The target is a TIGR03067 domain-containing protein from Brevundimonas.

Target sequence: MFASIIASVALALATPPNFQDASRDISAKHEQAPLAGRWTGVMGLGDTEHPINLWFDPDERAGRFQIIGLTSDRNPIQSVTRRGDIVTFTLPSNPVHEFRGTINGARLTGTVRIGGSSNRFSVQRVR

Starting antibody Fv, numbered sequentially along each chain: VH: QVQLQQSGAELSKPGASVKMSCKASGYTFDSLTIHWIKQRPGQGLEWIGYIKSENDEIEYNQNFKDKATLTADKSSSTAYMELSSLTSEDSAVYYCARNNYLFQYWGQGTTLTVSS VL: DIQLTQSPSSLAVSAGDNVTMSCKSSQSLLEHWFNKYLLAWYQQKPGQSPKLLIYWASTRYSGVPDRFTGSGSGTDFTLTISRVQVEDLAIYYCHQSFEGHTFGGGTKLEIK

Predicted complex (target, then binder):
Amino acid sequence: MFASIIASVALALATPPNFQDASRDISAKHEQAPLAGRWTGVMGLGDTEHPINLWFDPDERAGRFQIIGLTSDRNPIQSVTRRGDIVTFTLPSNPVHEFRGTINGARLTGTVRIGGSSNRFSVQRVR
Amino acid sequence: QVQLQQSGAELSKPGASVKMSCKASGYTFDSLTIHWIKQRPGQGLEWIGYIKSENDEIEYNQNFKDKATLTADKSSSTAYMELSSLTSEDSAVYYCARNNYLFQYWGQGTTLTVSS
Amino acid sequence: DIQLTQSPSSLAVSAGDNVTMSCKSSQSLLEHWFNKYLLAWYQQKPGQSPKLLIYWASTRYSGVPDRFTGSGSGTDFTLTISRVQVEDLAIYYCHQSFEGHTFGGGTKLEIK
Repeated sequence: MFASIIASVALALATPPNFQDASRDISAKHEQAPLAGRWTGVMGLGDTEHPINLWFDPDERAGRFQIIGLTSDRNPIQSVTRRGDIVTFTLPSNPVHEFRGTINGARLTGTVRIGGSSNRFSVQRVR
Repeated sequence: QVQLQQSGAELSKPGASVKMSCKASGYTFDSLTIHWIKQRPGQGLEWIGYIKSENDEIEYNQNFKDKATLTADKSSSTAYMELSSLTSEDSAVYYCARNNYLFQYWGQGTTLTVSS
Repeated sequence: DIQLTQSPSSLAVSAGDNVTMSCKSSQSLLEHWFNKYLLAWYQQKPGQSPKLLIYWASTRYSGVPDRFTGSGSGTDFTLTISRVQVEDLAIYYCHQSFEGHTFGGGTKLEIK
């Protein structure tokens, strides 16, 4: 439920009964979920999944990427663009890795194209 | 499990067009990517292109850009390929395949025969 | 475009033999971040659709018997079938996914 009131006055928290069902709060305003910060999750690679970290800089135009166990944490994320909840970005690899995902709250999920193949990824914001 | 069911064999004349289908079942179709592959007898496999149903993204092998038209109907989980200006070179079996990362799921093939 | 050349075009062996077939690429298929070759092998039995056997040059797809072995690096790749069985009668295709999709011309395996 969403009221267009004045509502932006305060974020109220409630647990369910303890009320923490996302419901209440939030009143989510019309603001987009932030992209900046750290995200962690998995990326499909063939018929397996590998853990990954993403960091987007505060200006949301760049960042860094890590495939945990395979790469350092200093690999750049490039070409970050965002249109609404749709985020695209690339990794400077050969072939280029092209990410296209949707932010939904604290989750960012979508696909990554590596050459002629397509894989899925799913990450969640770290705090 | 994931299944791809293709439409039946086609017999056509030179100069005509034909439209064949590939229906996916077994999992959600919001992220369906369907590739099409041509196989002429004795000629091996040739990639035609793909369509993603979630955003209608399409890519063609350059050799098929003027020959094939890919479409999809998300509500019926069906991808289509139309071949135009048919010649005897278009006689082949046409497969659809799903690419979750590689071509792990294939349809049974649609045989097209173009005869004068 | 990346070309894949398979050899031999056909071969015939007795059940129980080991066979080896080659796939050569016109350029490297190495994906640098994962350090994987984007090369796969497919089996097509008579009257059937292709079936994925090997990906990343040497990784067997789930359910593929261990007598199928992929190897190679750079531009030169090999599929080896040990202790060939009658049901291995098929055409074997290599496939690259580094840039678009290309299949080799195939190697037809027959059992004497």

None of these antibodies was made or assayed, so every structure and binding effect below is a prediction.

## Design 1: H:N55K/H:Y101L

H: and L: mark the antibody's heavy and light chains; unprefixed residues are the target's. H:Asn55 grazes Arg100, while H:Tyr101 in CDR-H3 rests against Gly46 and Asp47 and pairs backbones with Ser118. The mutations are predicted to be very harmful. No reliable complex emerges to explain why, though lysine near Arg100 could be repelled.

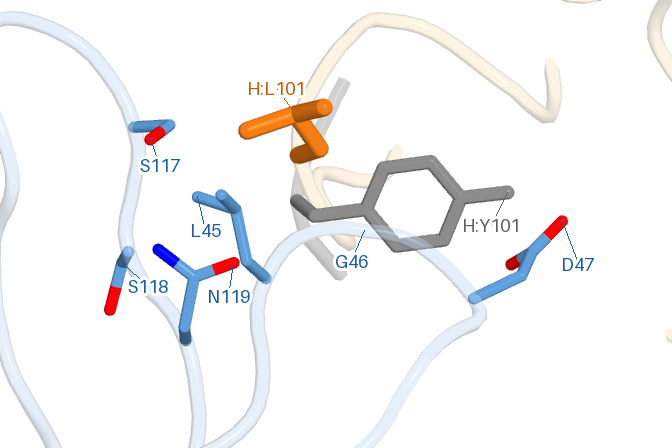
H:Y101L near target Gly46, Asp47 and Ser118, with the old side chain gray, the new one orange and target residues blue. The close-ups each come from a single predicted structure, whose polar contacts are dashed; the description keeps to bonds found in a majority of the models.

## Design 2: L:S62F/L:F98A

L:Ser62 brushes Asp47, and L:Phe98 in CDR-L3 lies against Asn94 and Pro95. This design is far less likely to bind, by the model. Its placement is uncertain, but alanine plausibly sacrifices useful ring-on-proline packing.

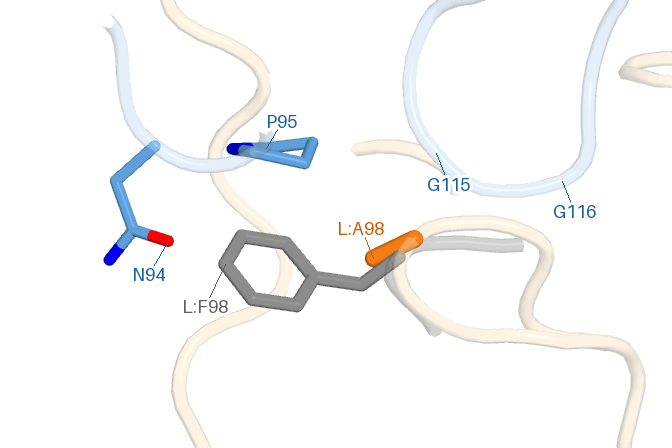
L:F98A overlaid on the earlier pose, near target Asn94 and Pro95.

## Design 3: L:E31F/L:W33H

In CDR-L1, L:Glu31 touches Pro95 and hydrogen-bonds to His97. L:Trp33 fills a partly hydrophobic patch formed by Phe65, Thr71, Asn75, Leu91, Ser93 and His97. The pair underperforms badly in silico. Without a trustworthy pose, losing the acid and shrinking the ring both remain suspects.

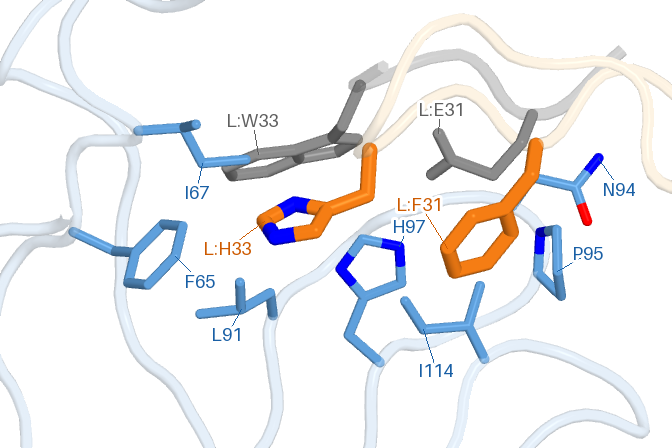
L:E31F/L:W33H overlaid on the earlier pose, near target Phe65, Leu91, Pro95 and His97.

## Design 4: H:T33D/L:W33F

H:Thr33 has no consistent target contact, and L:Trp33 occupies the patch around Phe65 and Leu91. The result is expected to be a much stronger binder and becomes the working design. L:Phe33 keeps most of the packing, exchanging Ser93 for Ile67, while H:Asp33 only skims Ser118. Phenylalanine may suit the patch's hydrophobic side better, although either mutation could contribute.

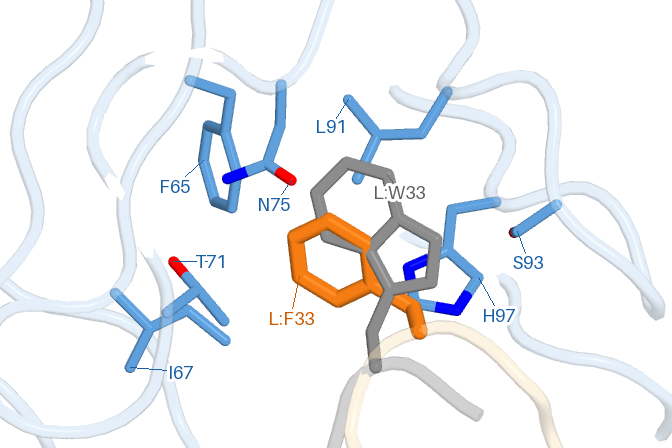
L:W33F among target Phe65, Ile67, Leu91 and His97.

## Design 5: L:E31V/L:Y55K

L:Glu31 supplies the His97 hydrogen bond. Framework residue L:Tyr55 covers Gly46 and Asp47, bonding to the latter's side chain and backbone. The change is predicted to diminish binding sharply. Valine still touches Pro95 but cannot bond to His97. Lysine forms a salt bridge with Asp47, yet H:Tyr101 loses its Ser118 backbone pairing. The new charge pair apparently cannot repay these losses.

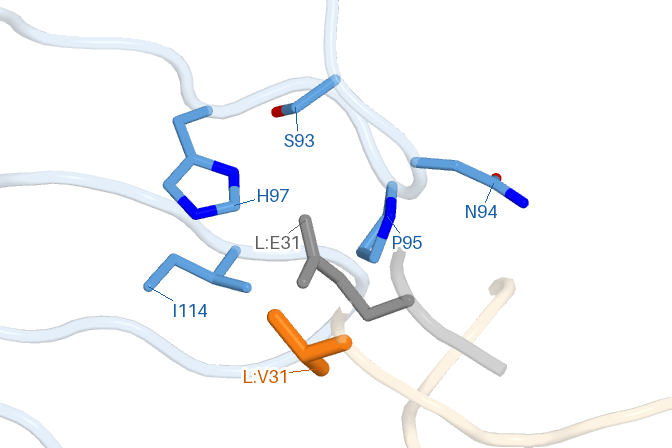
L:E31V beside target Pro95 and His97.

## Design 6: H:Y101G/L:E31D

H:Tyr101 leans on Gly46 and Asp47 and bonds through its backbone to Ser117 and Ser118; L:Glu31 contacts Pro95 and His97. This combination outperforms the working design in silico and replaces it. Aspartate preserves both glutamate contacts, and glycine keeps the Ser118 pairing. H:Asn99 shifts its hydrogen bond from Gly116 to Ser117, and H:Leu102 reaches Gly46. Removing the ring may let CDR-H3 settle against the target strand.

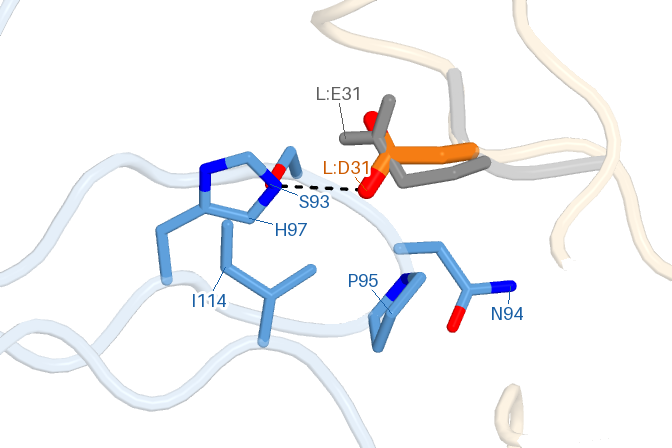
L:E31D beside target Pro95 and His97.

## Design 7: L:F33W/L:S62N

L:Phe33 sits against Phe65, Ile67 and their neighbors, and the L:Ser62 backbone now bonds to Asp47. By the model, this version is less likely to bind. The restored tryptophan misses Phe65 and Ile67, and asparagine makes no lasting contact. That supports phenylalanine at L:33, though the lost Asp47 bond may also count.

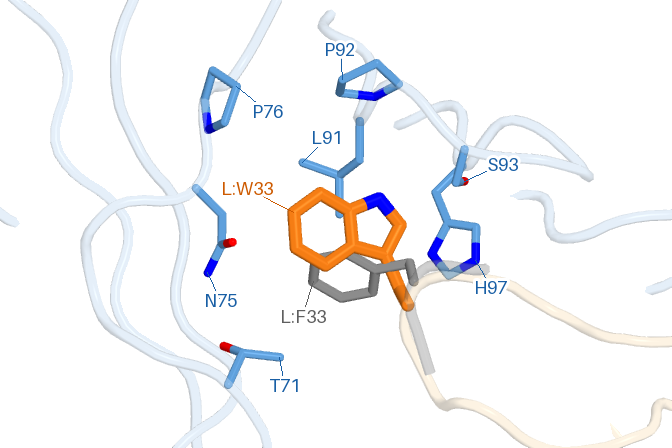
L:F33W near target Thr71, Leu91, Ser93 and His97.

## Design 8: L:F98I/L:H101Y

L:Phe98 covers Asn94 and Pro95, while L:His101 presses against Gly116 and bonds to its backbone. Together the mutations are predicted to be severely harmful. The model finds no dependable binding mode. Isoleucine lacks a flat ring and tyrosine might crowd Gly116, but their effects cannot be separated.

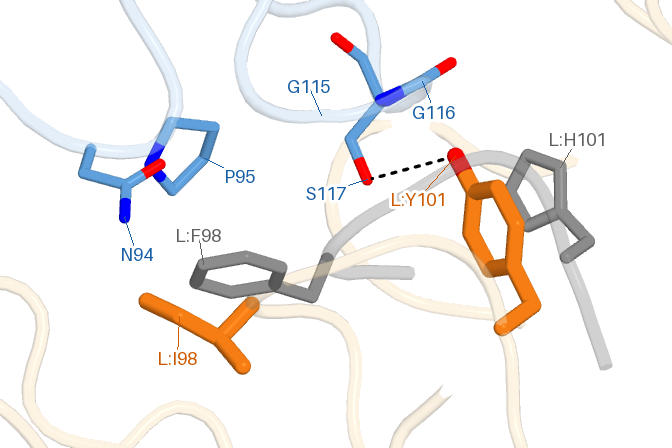
L:F98I/L:H101Y near target Asn94, Pro95 and Gly116.

## Design 9: H:G101D/L:D31Y

H:Gly101 pairs with the Ser118 backbone, and L:Asp31 contacts Pro95 and His97. A much weaker binder is expected. Tyrosine retains a His97 hydrogen bond and adds packing with Leu45 and Ile114. However, H:Asp101 loses the Ser118 pairing, touching Gly46 and Ser117 instead, and H:Asn99 releases Ser117. Disturbing CDR-H3 may outweigh the extra packing.

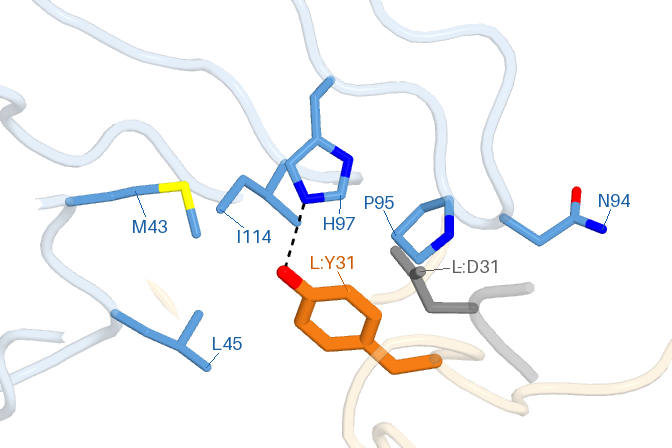
L:D31Y among target Leu45, Pro95, His97 and Ile114.

## Design 10: L:D31I/L:Y55H

L:Asp31 bonds to His97, and L:Tyr55 engages Gly46 and Asp47. These mutations are predicted to diminish binding. Isoleucine contacts Leu45, Pro95 and Ile114 but forfeits the His97 bond. Histidine keeps a hydrogen bond to Asp47 without tyrosine's packing. Added hydrophobic contact at L:31 seems insufficient compensation.

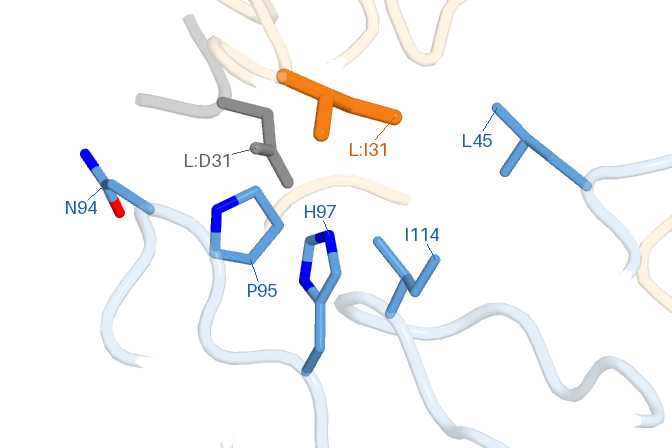
L:D31I near target Leu45, Pro95, His97 and Ile114.

## Design 11: H:N100A/L:Y55F

H:Asn100 lightly touches Gly46 and Ser118 through Arg120; L:Tyr55 packs against and bonds to Asp47. The pair is predicted to be harmless but no improvement, so the working design stands. Alanine remains peripheral, and phenylalanine keeps the Gly46 and Asp47 packing without hydrogen bonds. The tyrosine hydroxyl therefore looks dispensable.

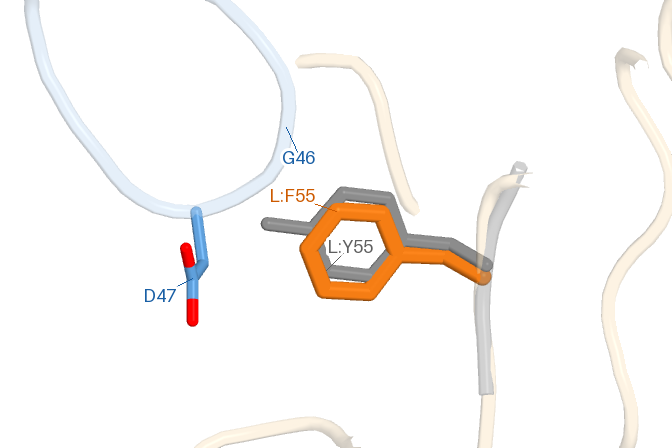
L:Y55F beside target Gly46 and Asp47.

## Design 12: H:L102R/L:F33Q

H:Leu102 lies against Gly46 and Asp47, and L:Phe33 fills the Phe65 patch. In silico, this design underperforms by a wide margin. Glutamine retreats to Leu91, Ser93 and His97, abandoning Phe65 and Ile67. Arginine bonds to the Leu45 backbone, while H:Asn99 and H:Gly101 lose their bonds to Ser118. Either disruption could explain the drop.

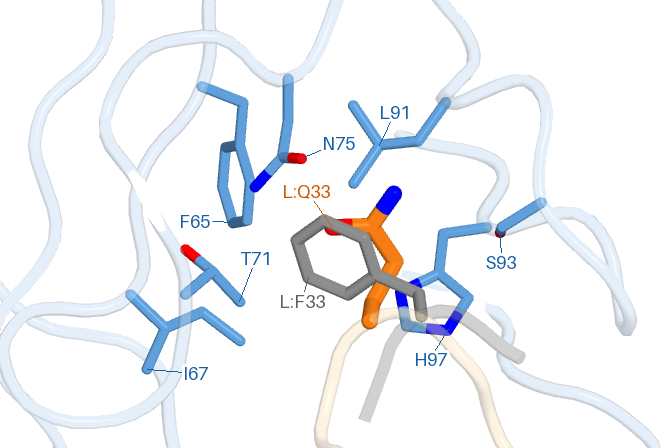
L:F33Q near target Phe65, Ile67, Leu91 and His97.

## Design 13: L:F33N/L:Y55T

L:Phe33 contacts the patch including Phe65 and Ile67, while L:Tyr55 holds Gly46 and Asp47. Predicted binding is essentially unchanged, and neither mutation is kept. Asparagine still reaches Phe65 and Ile67 and hydrogen-bonds to Pro92 and Ser93, so L:33 apparently need not be aromatic. Threonine leaves the interface, and CDR-H3 loses its Ser118 bonds while H:Asn100 pairs with Gly46. These new bonds may offset the losses.

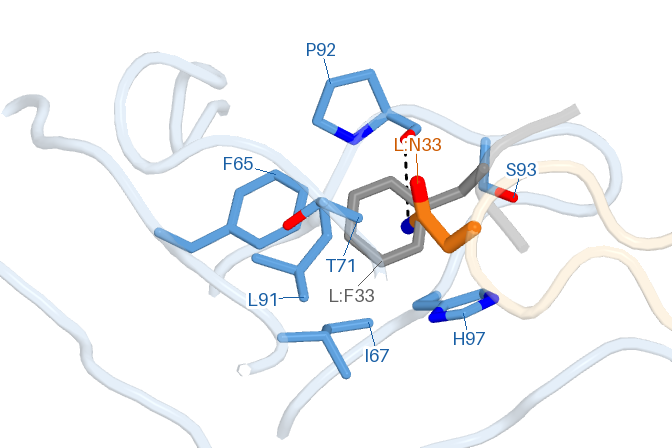
L:F33N among target Phe65, Ile67, Pro92 and Ser93.

## Design 14: H:E54D/L:D31G

H:Glu54 just reaches Thr111 and Arg120, and L:Asp31 contacts Pro95 and His97. The variant is expected to be a weaker binder. H:Asp54 has no persistent contact, and glycine merely skirts Asn94 and Pro95. Because H:Glu54 was marginal, losing the L:Asp31 interactions is the likelier cause.

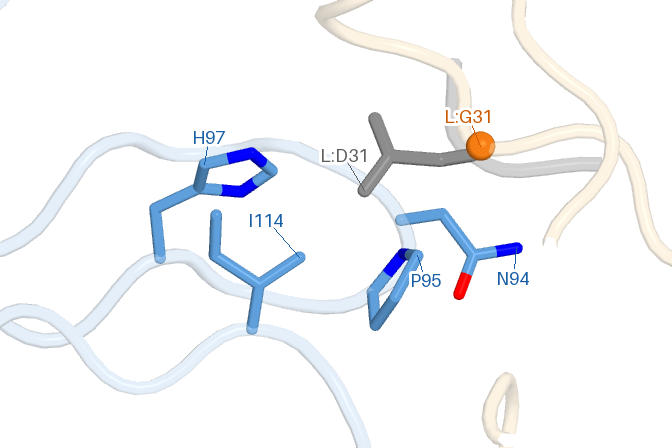
L:D31G near target Asn94, Pro95 and His97.

## Design 15: L:F34L/L:S97D

L:Phe34 nestles among Met43, Leu45, Ile67, His97 and Ile114, and L:Ser97 pairs backbones with Gly116. The mutations are predicted to boost binding, and both enter the working design. Leucine retains only Leu45 and His97, while aspartate keeps the Gly116 pairing and adds a hydrogen bond to Ser117. That bond is a plausible source of the gain, though a better leucine fit is also possible.

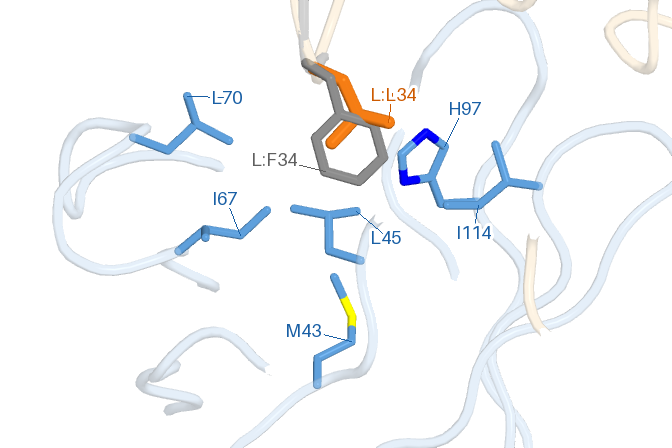
L:F34L among target Met43, Leu45, Ile67, His97 and Ile114.

## The resulting antibody

Design 15 is the best overall, carrying H:T33D/H:Y101G/L:E31D/L:W33F/L:F34L/L:S97D. It has a confidently modelled interface and is expected to be a much stronger binder than the starting antibody.

Final sequence: VH: QVQLQQSGAELSKPGASVKMSCKASGYTFDSLDIHWIKQRPGQGLEWIGYIKSENDEIEYNQNFKDKATLTADKSSSTAYMELSSLTSEDSAVYYCARNNGLFQYWGQGTTLTVSS VL: DIQLTQSPSSLAVSAGDNVTMSCKSSQSLLDHFLNKYLLAWYQQKPGQSPKLLIYWASTRYSGVPDRFTGSGSGTDFTLTISRVQVEDLAIYYCHQDFEGHTFGGGTKLEIK

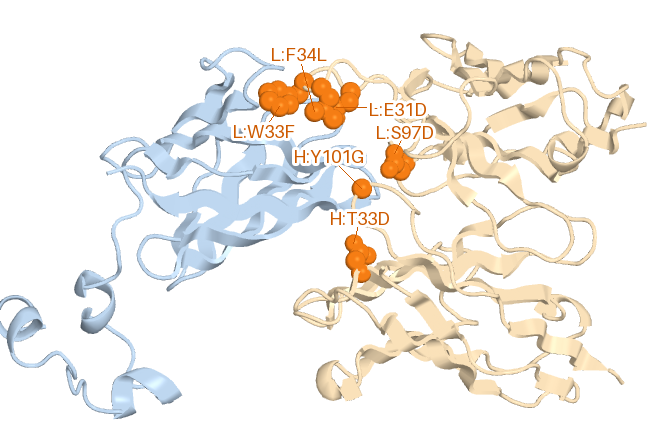
The whole final complex, with the target pale blue, the antibody pale orange and side chains that differ from the start as orange spheres.

## What this target wants

The predictions favor a CDR-L1 that reaches Phe65 and Ile67 through L:33, preferably with phenylalanine, although asparagine is tolerated alongside L:Y55T. They also favor a short acid at L:31 bonding to His97, with leucine sufficient at L:34 against Leu45.

Along Gly116 to Ser118, the model prefers close hydrogen bonding, supplied by H:Gly101, H:Asn99, L:Asp97 and L:His101. L:Phe98 covers Pro95, and H:Leu102 and L:Tyr55 cover Gly46 and Asp47, though L:55 allows some variation. H:Tyr50 and the acidic H:Glu59 hold Arg113 but were never varied.

The predictions argue against hydrophobic residues or glycine at L:31, leucine or aspartate at H:101, replacing L:Phe98, and introducing basic residues at L:55 or H:102 beside Asp47. Since every mutation came with a partner, these preferences are inferences from pairs.